# Mutating a nanobody against a Streptomyces DUF1918 domain-containing protein

The target is a DUF1918 domain-containing protein from Streptomyces.

Target sequence: MATDGIRSRITVDGEEFEVVQPPDSPGSYELTWVSGRDPQYGFAFRTHPPAPLGRAELEETVRDFLAQVDPATGYIE

Starting nanobody, numbered sequentially along the chain: QVQLQESGGGLVQPGGSLRLSCAASGSSIDHTKMGWYRQPPGKQREWVATIISYGIEMYADSVKGRFAISRDNAKNTVYLQMNDLKPEDTAVYYCNARRGSVNSWGQGTQVTVSS

Predicted structure:
């Protein structure tokens, strides 16, 4: 049982992420890239206006993160 | 080609706040991915935050909950609000604009968080 929001797991283009949505913070997402080179690496994002994303929009945001990653290092450099 | 100028850096005590500005000229930042990076002393440059034109703000784990990126397209300016600053946040902060294959950088502004 988590008091710090909703936890889920998603796969986008073959990459797996753990997703946390903090309580009382609509549109805030914390993602851990568990299939990446460093499985503790990740990012957070917020929507403006603050509203939950649909699945398609969440997947597109994850794709934008992955597009910034340097494949040689596995990090945004 | 867009030109970027950072400002707002300085010396601040731990727990303090600063707001960085990145003024763009030469092109509109509308529909441009704008970001902040930082280079701590003796370390590699690292990503801090990105704002996408569709209202998405992305943050590195080390700054989530403390930093906020925003943009004002009418002023052609991007901001980084930095709260609860820590000595680890000491770095030169760089603004970045990405549009297609074009990647533009500012000259940087020094942020020093005293021990």
């Amino acid at each position: 049982m988590a008091t710090d929001g909703i936890r889920s797991r998603i796969t986008v283009d073959g990459e797996e992420f753990e997703v946390v949505q903090p309580p009382d913070s609509p549109g805030s997402y914390e993602l851990t890239w568990v299939s990446g080179r460093d499985p503790q690496y990740g990012f957070a994002f917020r929507t403006h206006p603050p509203a939950p994303l649909g699945r398609a929009e969440l997947e597109e945001t994850v794709r934008d993160f992955l597009a910034q990653v340097d494949p040689a290092t596995g990090y945004i450099e | 080609q867009v030109q970027l100028q950072e400002s707002g850096g300085g010396l601040v005590q731990p727990g303090g706040s600063l707001r960085l500005s990145c003024a763009a000229s030469g092109s509109s930042i509308d529909h441009t991915k704008m970001g902040w990076y930082r280079q701590p002393p003796g370390k590699q440059r690292e990503w801090v935050a990105t704002i996408i034109s569709y209202g998405i703000e992305m943050y590195a784990d080390s700054v989530k909950g403390r930093f906020a990126i925003s943009r004002d397209n009418a002023k052609n300016t991007v901001y980084l609000q930095m709260n609860d600053l820590k000595p680890e946040d000491t770095a030169v902060y760089y603004c970045n604009a990405r549009r297609g294959s074009v990647n533009s950088w500012g000259q940087g502004t020094q942020v020093t968080v005293s021990s």

Every structure and binding effect described here is predicted by computation, not measured.

## 1. K33F+I56V

In the starting design, Lys33 of CDR1 forms a salt bridge with target Asp64, and Ile56 of CDR2 rests against target Phe45. With both mutations, predicted binding is stronger, and this variant becomes the current lead. Phe33 lies against target Gln68, Val56 only grazes target Arg46 and Thr61, and binder Glu57 gains packing against target His48. Aromatic contact with the target helix may outweigh the lost charge pair, though neither mutation can be credited alone.

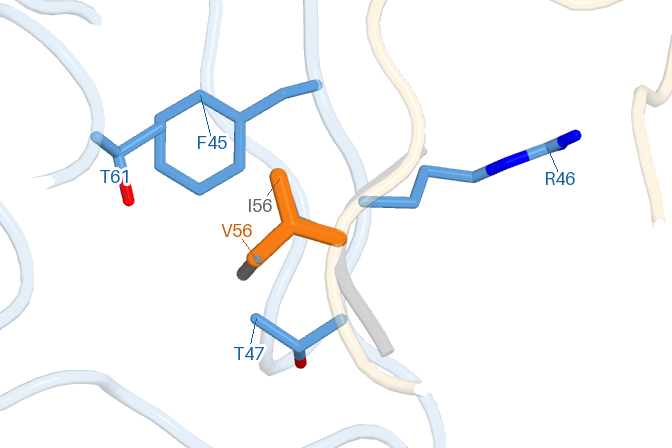
I56V near target Phe45, Arg46, Thr47 and Thr61, with the old side chain gray, the new one orange and target residues blue. Each close-up shows one of several predicted models, with close polar atoms joined by dashes; only those that persist from model to model count as bonds in the text.

## 2. G55S+R98H

Gly55 in CDR2 makes a backbone hydrogen bond with target His48, while Arg98 in CDR3 brushes target Gln68. The variant scores below the current lead and has no reliable bound structure. Serine may disfavor a backbone shape open to glycine, but R98H could also be responsible.

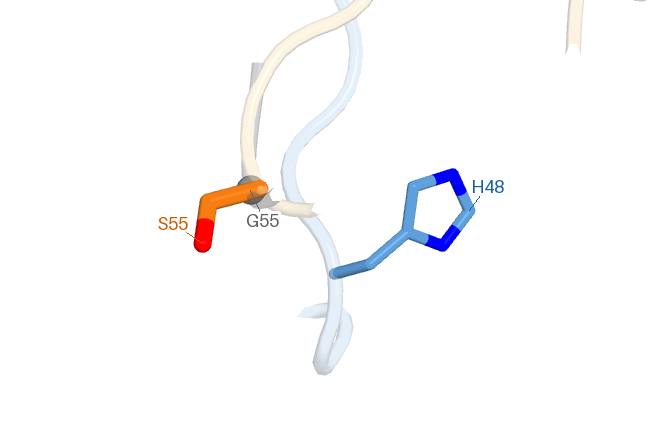
G55S beside target His48.

## 3. F33Y+E57W+Y59V

Phe33 touches target Gln68. In CDR2, Glu57 binds target Arg46 through both backbone and salt bridge and also contacts His48, while Tyr59 pairs its backbone with target Ala44 and contacts Arg46. Computed binding goes down sharply, leaving the placement uncertain. Changing both partners of Arg46 is a plausible cause.

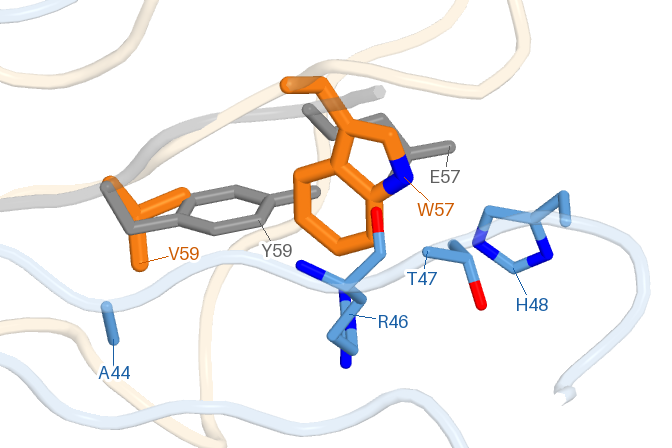
E57W and Y59V laid onto the earlier design's pose, with target Ala44, Arg46, Thr47 and His48.

## 4. Y54F+G55S+E57Q

Within CDR2, Tyr54 has no lasting target contact, Gly55 bonds to target His48, and Glu57 pairs with target Arg46. Predicted binding is greatly reduced, and no dependable complex emerges. Glutamine resembles glutamate in shape but cannot form the salt bridge, which may matter, although the other mutations confound the comparison.

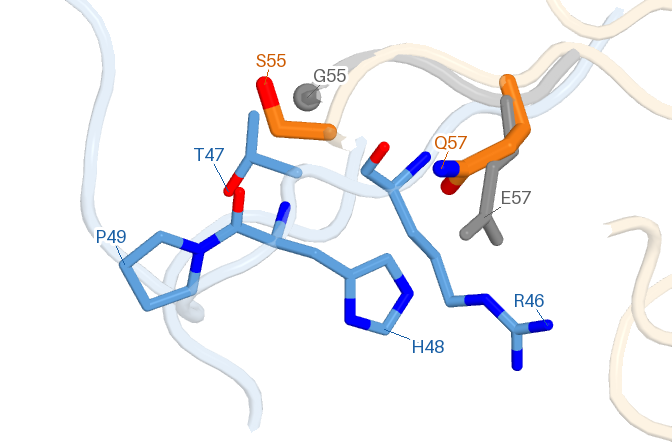
E57Q and G55S laid onto the earlier design's pose, with target Arg46, Thr47, His48 and Pro49.

## 5. F33L+Y54K+V56I

Phe33 meets target Gln68, Tyr54 lacks a steady partner, and Val56 lightly touches target Arg46 and Thr61. The modelled interaction gets weaker. The restored Ile56 sits against target Phe45 and Thr47, but Leu33 scarcely reaches Gln68, and Lys54 only skims target His48. Losing the ring at position 33 may cost more than isoleucine recovers.

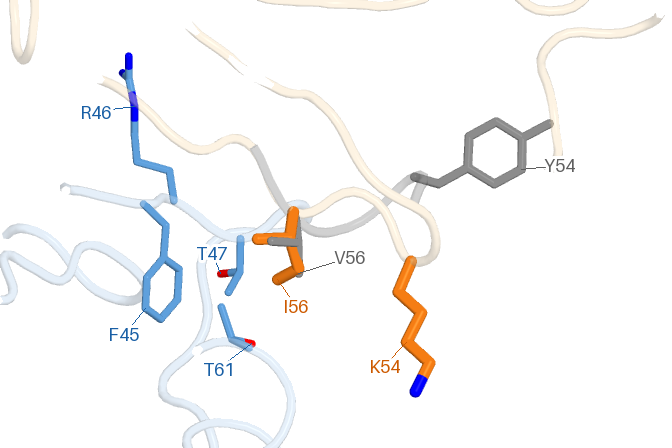
V56I and Y54K, with target Phe45, Arg46, Thr47 and Thr61.

## 6. F33L+I52H

Phe33 and CDR2 residue Ile52 lean on target Gln68 and Asp64, a helical turn apart. Predicted binding is much weaker, with no trustworthy pose. Shrinking one hydrophobic side chain and making the other polar probably undermines the nanobody's seat on this helix.

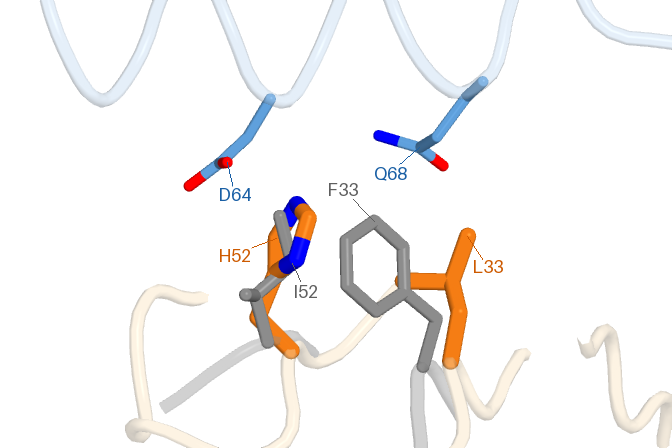
I52H and F33L, with target Asp64 and Gln68.

## 7. Y59T

Tyr59 pairs with the backbone of target Ala44, and also hydrogen-bonds to and lies against target Arg46. This single mutation scores far below the current lead, and the binding mode becomes uncertain. Threonine keeps the same backbone groups, so the loss likely reflects its short reach toward Arg46.

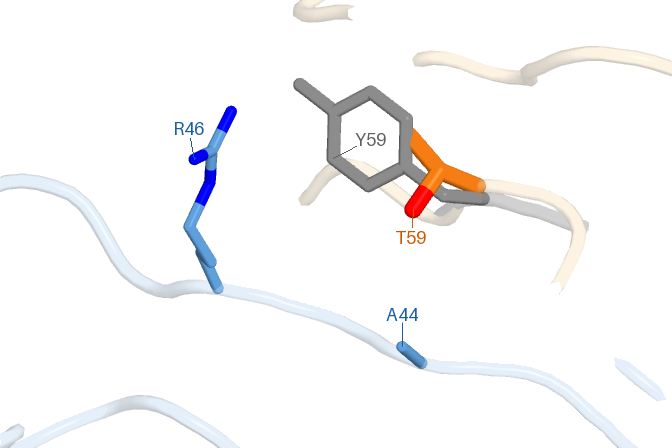
Y59T laid onto the earlier design's pose, with target Ala44 and Arg46.

## 8. F33H+E57Y+M58S

Phe33 contacts target Gln68, and Glu57 pairs with target Arg46. Met58 in CDR2 fits among target Phe43, Thr61, Asp64 and Phe65, where strand meets helix. Computed binding goes down steeply, without a credible pose. Serine would leave this largely hydrophobic hollow unfilled, though the lost charge and altered ring may contribute too.

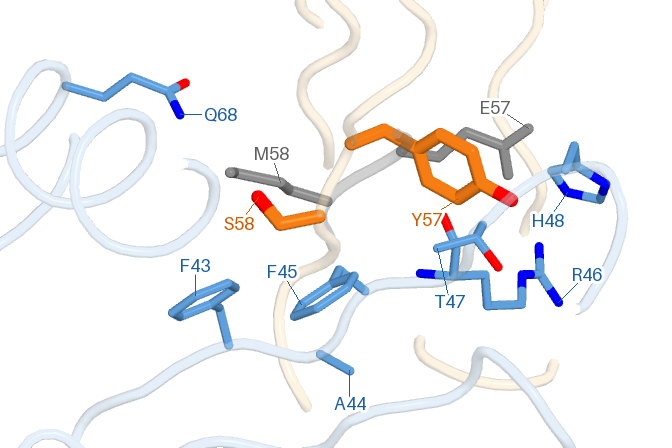
M58S and E57Y laid onto the earlier design's pose, with target Phe43 through His48 and Gln68.

## 9. E57H+Y59Q+R98S

Glu57 and Tyr59 both engage target Arg46, while Arg98 makes only glancing contact with target Gln68. The modelled interaction gets much weaker, and its geometry is unresolved. As in trial 3, removing both the acid and the ring beside Arg46 is a likely explanation.

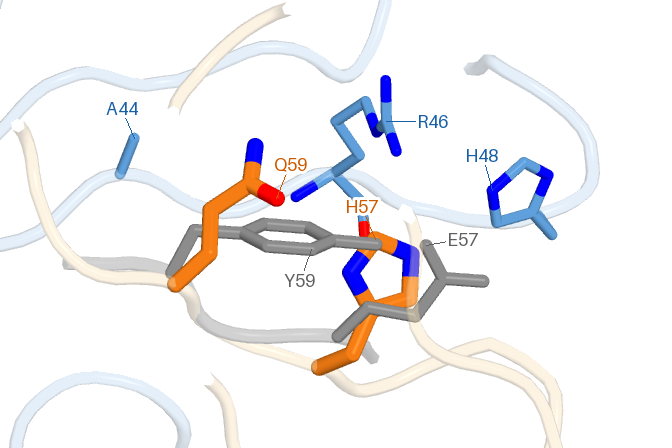
E57H and Y59Q laid onto the earlier design's pose, with target Ala44, Arg46 and His48.

## 10. H31P

His31 in CDR1 makes no stable contact with the target. Predicted binding is greatly improved, and the mutation joins K33F and I56V in the current lead. Pro31 has no steady partner either, so its own contacts do not explain the gain. Proline restricts the backbone and may hold CDR1 in a favorable shape.

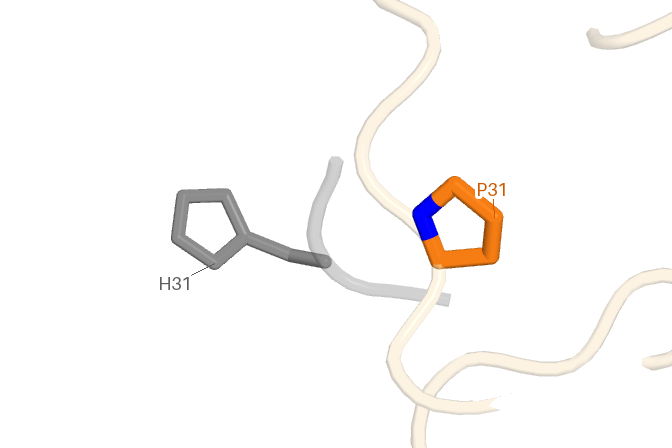
H31P, with no target residue close enough to be drawn.

## 11. F33L

In the current lead, Phe33 rests on both target Asp64 and Gln68. With leucine, predicted binding is weaker. Leu33 keeps only a faint contact with Gln68, and a hydrogen bond from binder Arg98 to the backbone of target Ala67 disappears. Hydrophobicity alone seems insufficient here, and the breadth of the phenyl ring probably matters.

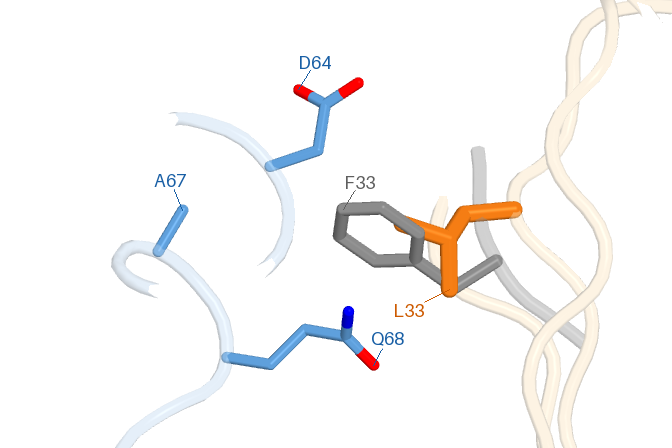
F33L, with target Asp64, Ala67 and Gln68.

## 12. T50S+G55A

Thr50 in CDR2 hydrogen-bonds to and presses against target Gln68, while Gly55 now just skirts target Arg46, Thr47 and His48. The variant scores well below the current lead, a large loss. Ser50 keeps the hydrogen bond but not the packing, Ala55 makes a backbone bond with His48, and binder Arg98 releases target Ala67. The missing threonine methyl or strain at position 55 could be the cause.

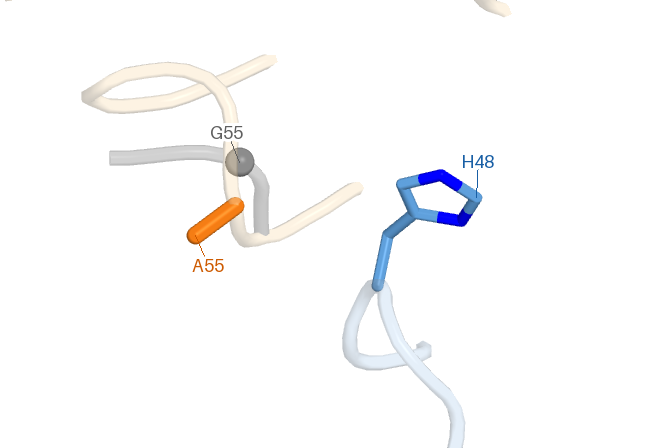
G55A beside target His48.

## 13. Y59V

Tyr59 bonds to the backbone of target Ala44 and lies along target Arg46. Computed binding goes down. Val59 retains the backbone bond and nestles against Ala44, while binder Met58 and Asp61 gain contact with target Phe45 and Gly42, respectively. These additions apparently fail to replace the ring against Arg46.

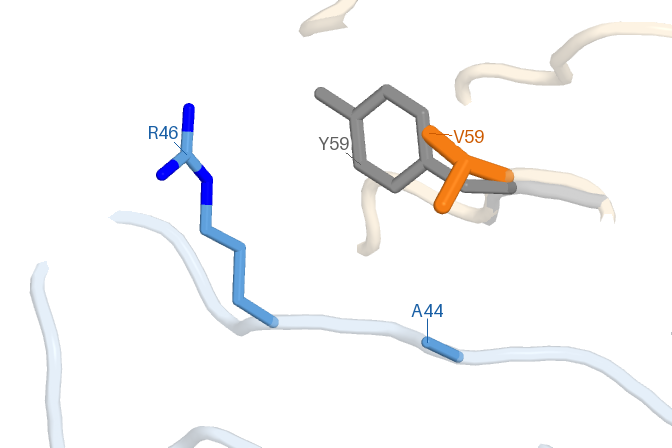
Y59V, with target Ala44 and Arg46.

## 14. F33H+Y59M

Phe33 covers target Asp64 and Gln68, and Tyr59 contacts target Ala44 and Arg46. Predicted binding is much reduced. His33 finds no steady partner, Met59 keeps only the backbone bond to Ala44, and binder Arg98 loses its bond to target Ala67. The design probably suffers from loosening at the helix and strand together.

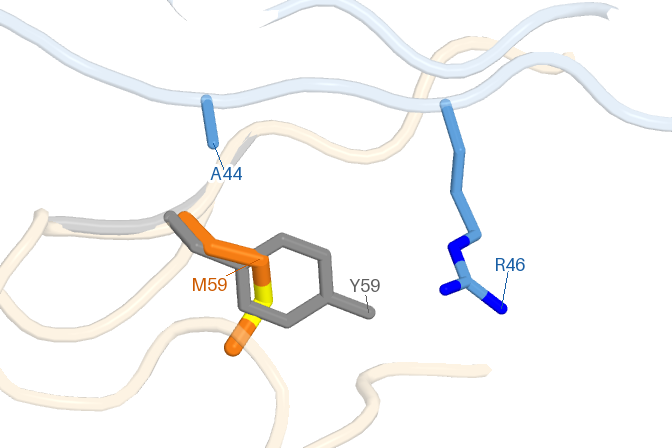
Y59M, with target Ala44 and Arg46.

## 15. M58F+N103K

Met58 occupies the hollow lined by target Phe43, Thr61, Asp64 and Phe65, whereas Asn103 in CDR3 has no persistent contact. Predicted binding is essentially unchanged, so the current lead stays. Phe58 additionally reaches target Phe45, and Lys103 hydrogen-bonds to the backbone of target Glu77. However, binder Phe33 and Ile52 lose contact with target Asp64, and binder Tyr37 with target Ile76, which may cancel the gains.

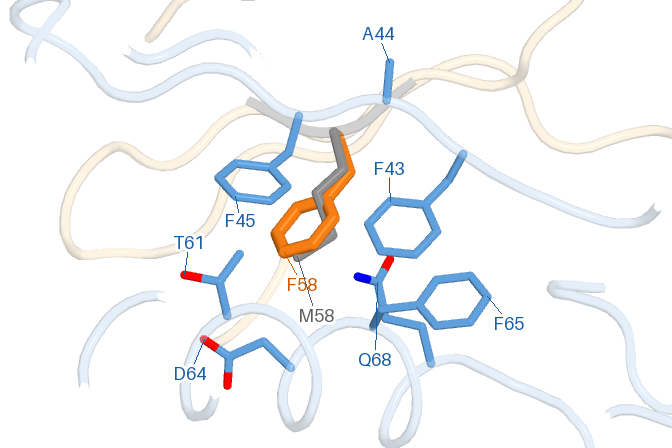
M58F, with target Phe43, Ala44, Phe45, Thr61, Asp64, Phe65 and Gln68.

## 16. Y54K+M58F+N103K

Tyr54 now touches and hydrogen-bonds to target Asp64, Met58 sits in its hollow, and Asn103 has no steady partner. The modelled interaction gets stronger, and all three mutations are carried forward. Lys54 forms a salt bridge with Asp64, while Phe58 and Lys103 repeat their contacts from trial 15. Binder Asp61 gains contact with target Gly42 and the Phe43 backbone, although Phe33 leaves Asp64. Only Y54K separates this variant from the previous one, so the new charge pair probably supplies the gain in this background.

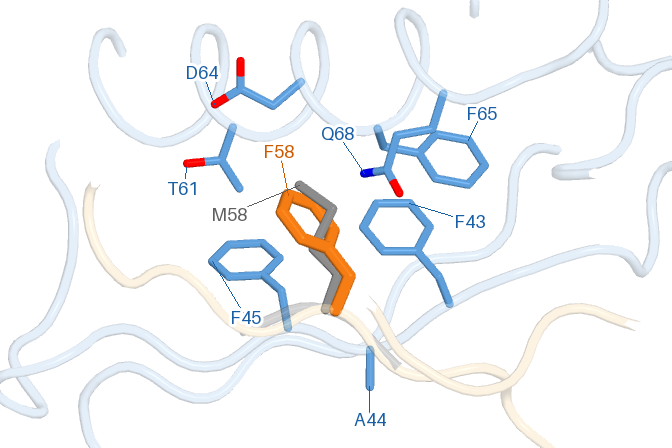
M58F among target Phe43, Ala44, Phe45, Thr61, Asp64, Phe65 and Gln68.

## What the predictions favor

The best design carries H31P+K33F+Y54K+I56V+M58F+N103K. Its predicted binding is far stronger than that of the starting nanobody, and its interface is modelled with confidence.

Final sequence: QVQLQESGGGLVQPGGSLRLSCAASGSSIDPTFMGWYRQPPGKQREWVATIISKGVEFYADSVKGRFAISRDNAKNTVYLQMNDLKPEDTAVYYCNARRGSVKSWGQGTQVTVSS

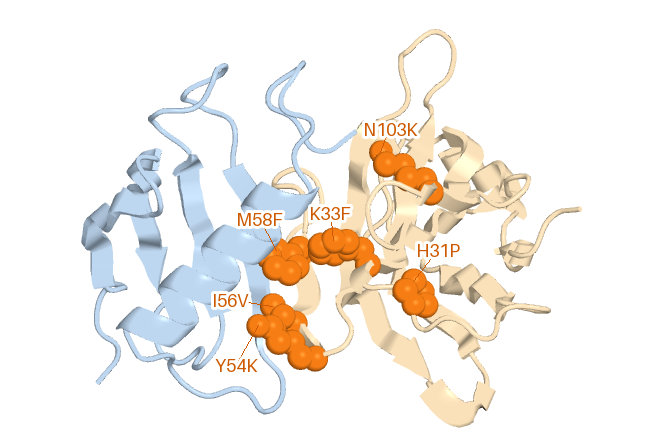
The final complex, with the target pale blue, the binder pale orange and side chains that differ from the start shown as orange spheres.

Along the target strand, the predictions favor backbone pairing from binder positions 57 and 59, with glutamate at 57 to meet target Arg46 and tyrosine at 59. Between them, position 58 suits a large hydrophobic residue, methionine or phenylalanine, facing target Phe43 and Phe65. Framework contacts persist in the final design, though they were never mutated: Trp47 with target Phe43 and Ile76, Tyr37 with target Glu77, and Lys64 with target Glu30.

On the helix, the predictions favor binder Phe33 and Thr50 against target Gln68, and Ile52 against target Asp64. Lysine at 54 helps when it can pair with Asp64, which it does not do in trial 5. Proline at 31 gives a large predicted gain without steady target contact.

The clearest changes to avoid are leucine at binder position 33 and threonine or valine at 59. Replacing Thr50, Ile52, Gly55 or Glu57, or shrinking residue 58, also accompanies weaker predicted binding, but these mutations were tested only in combination with others.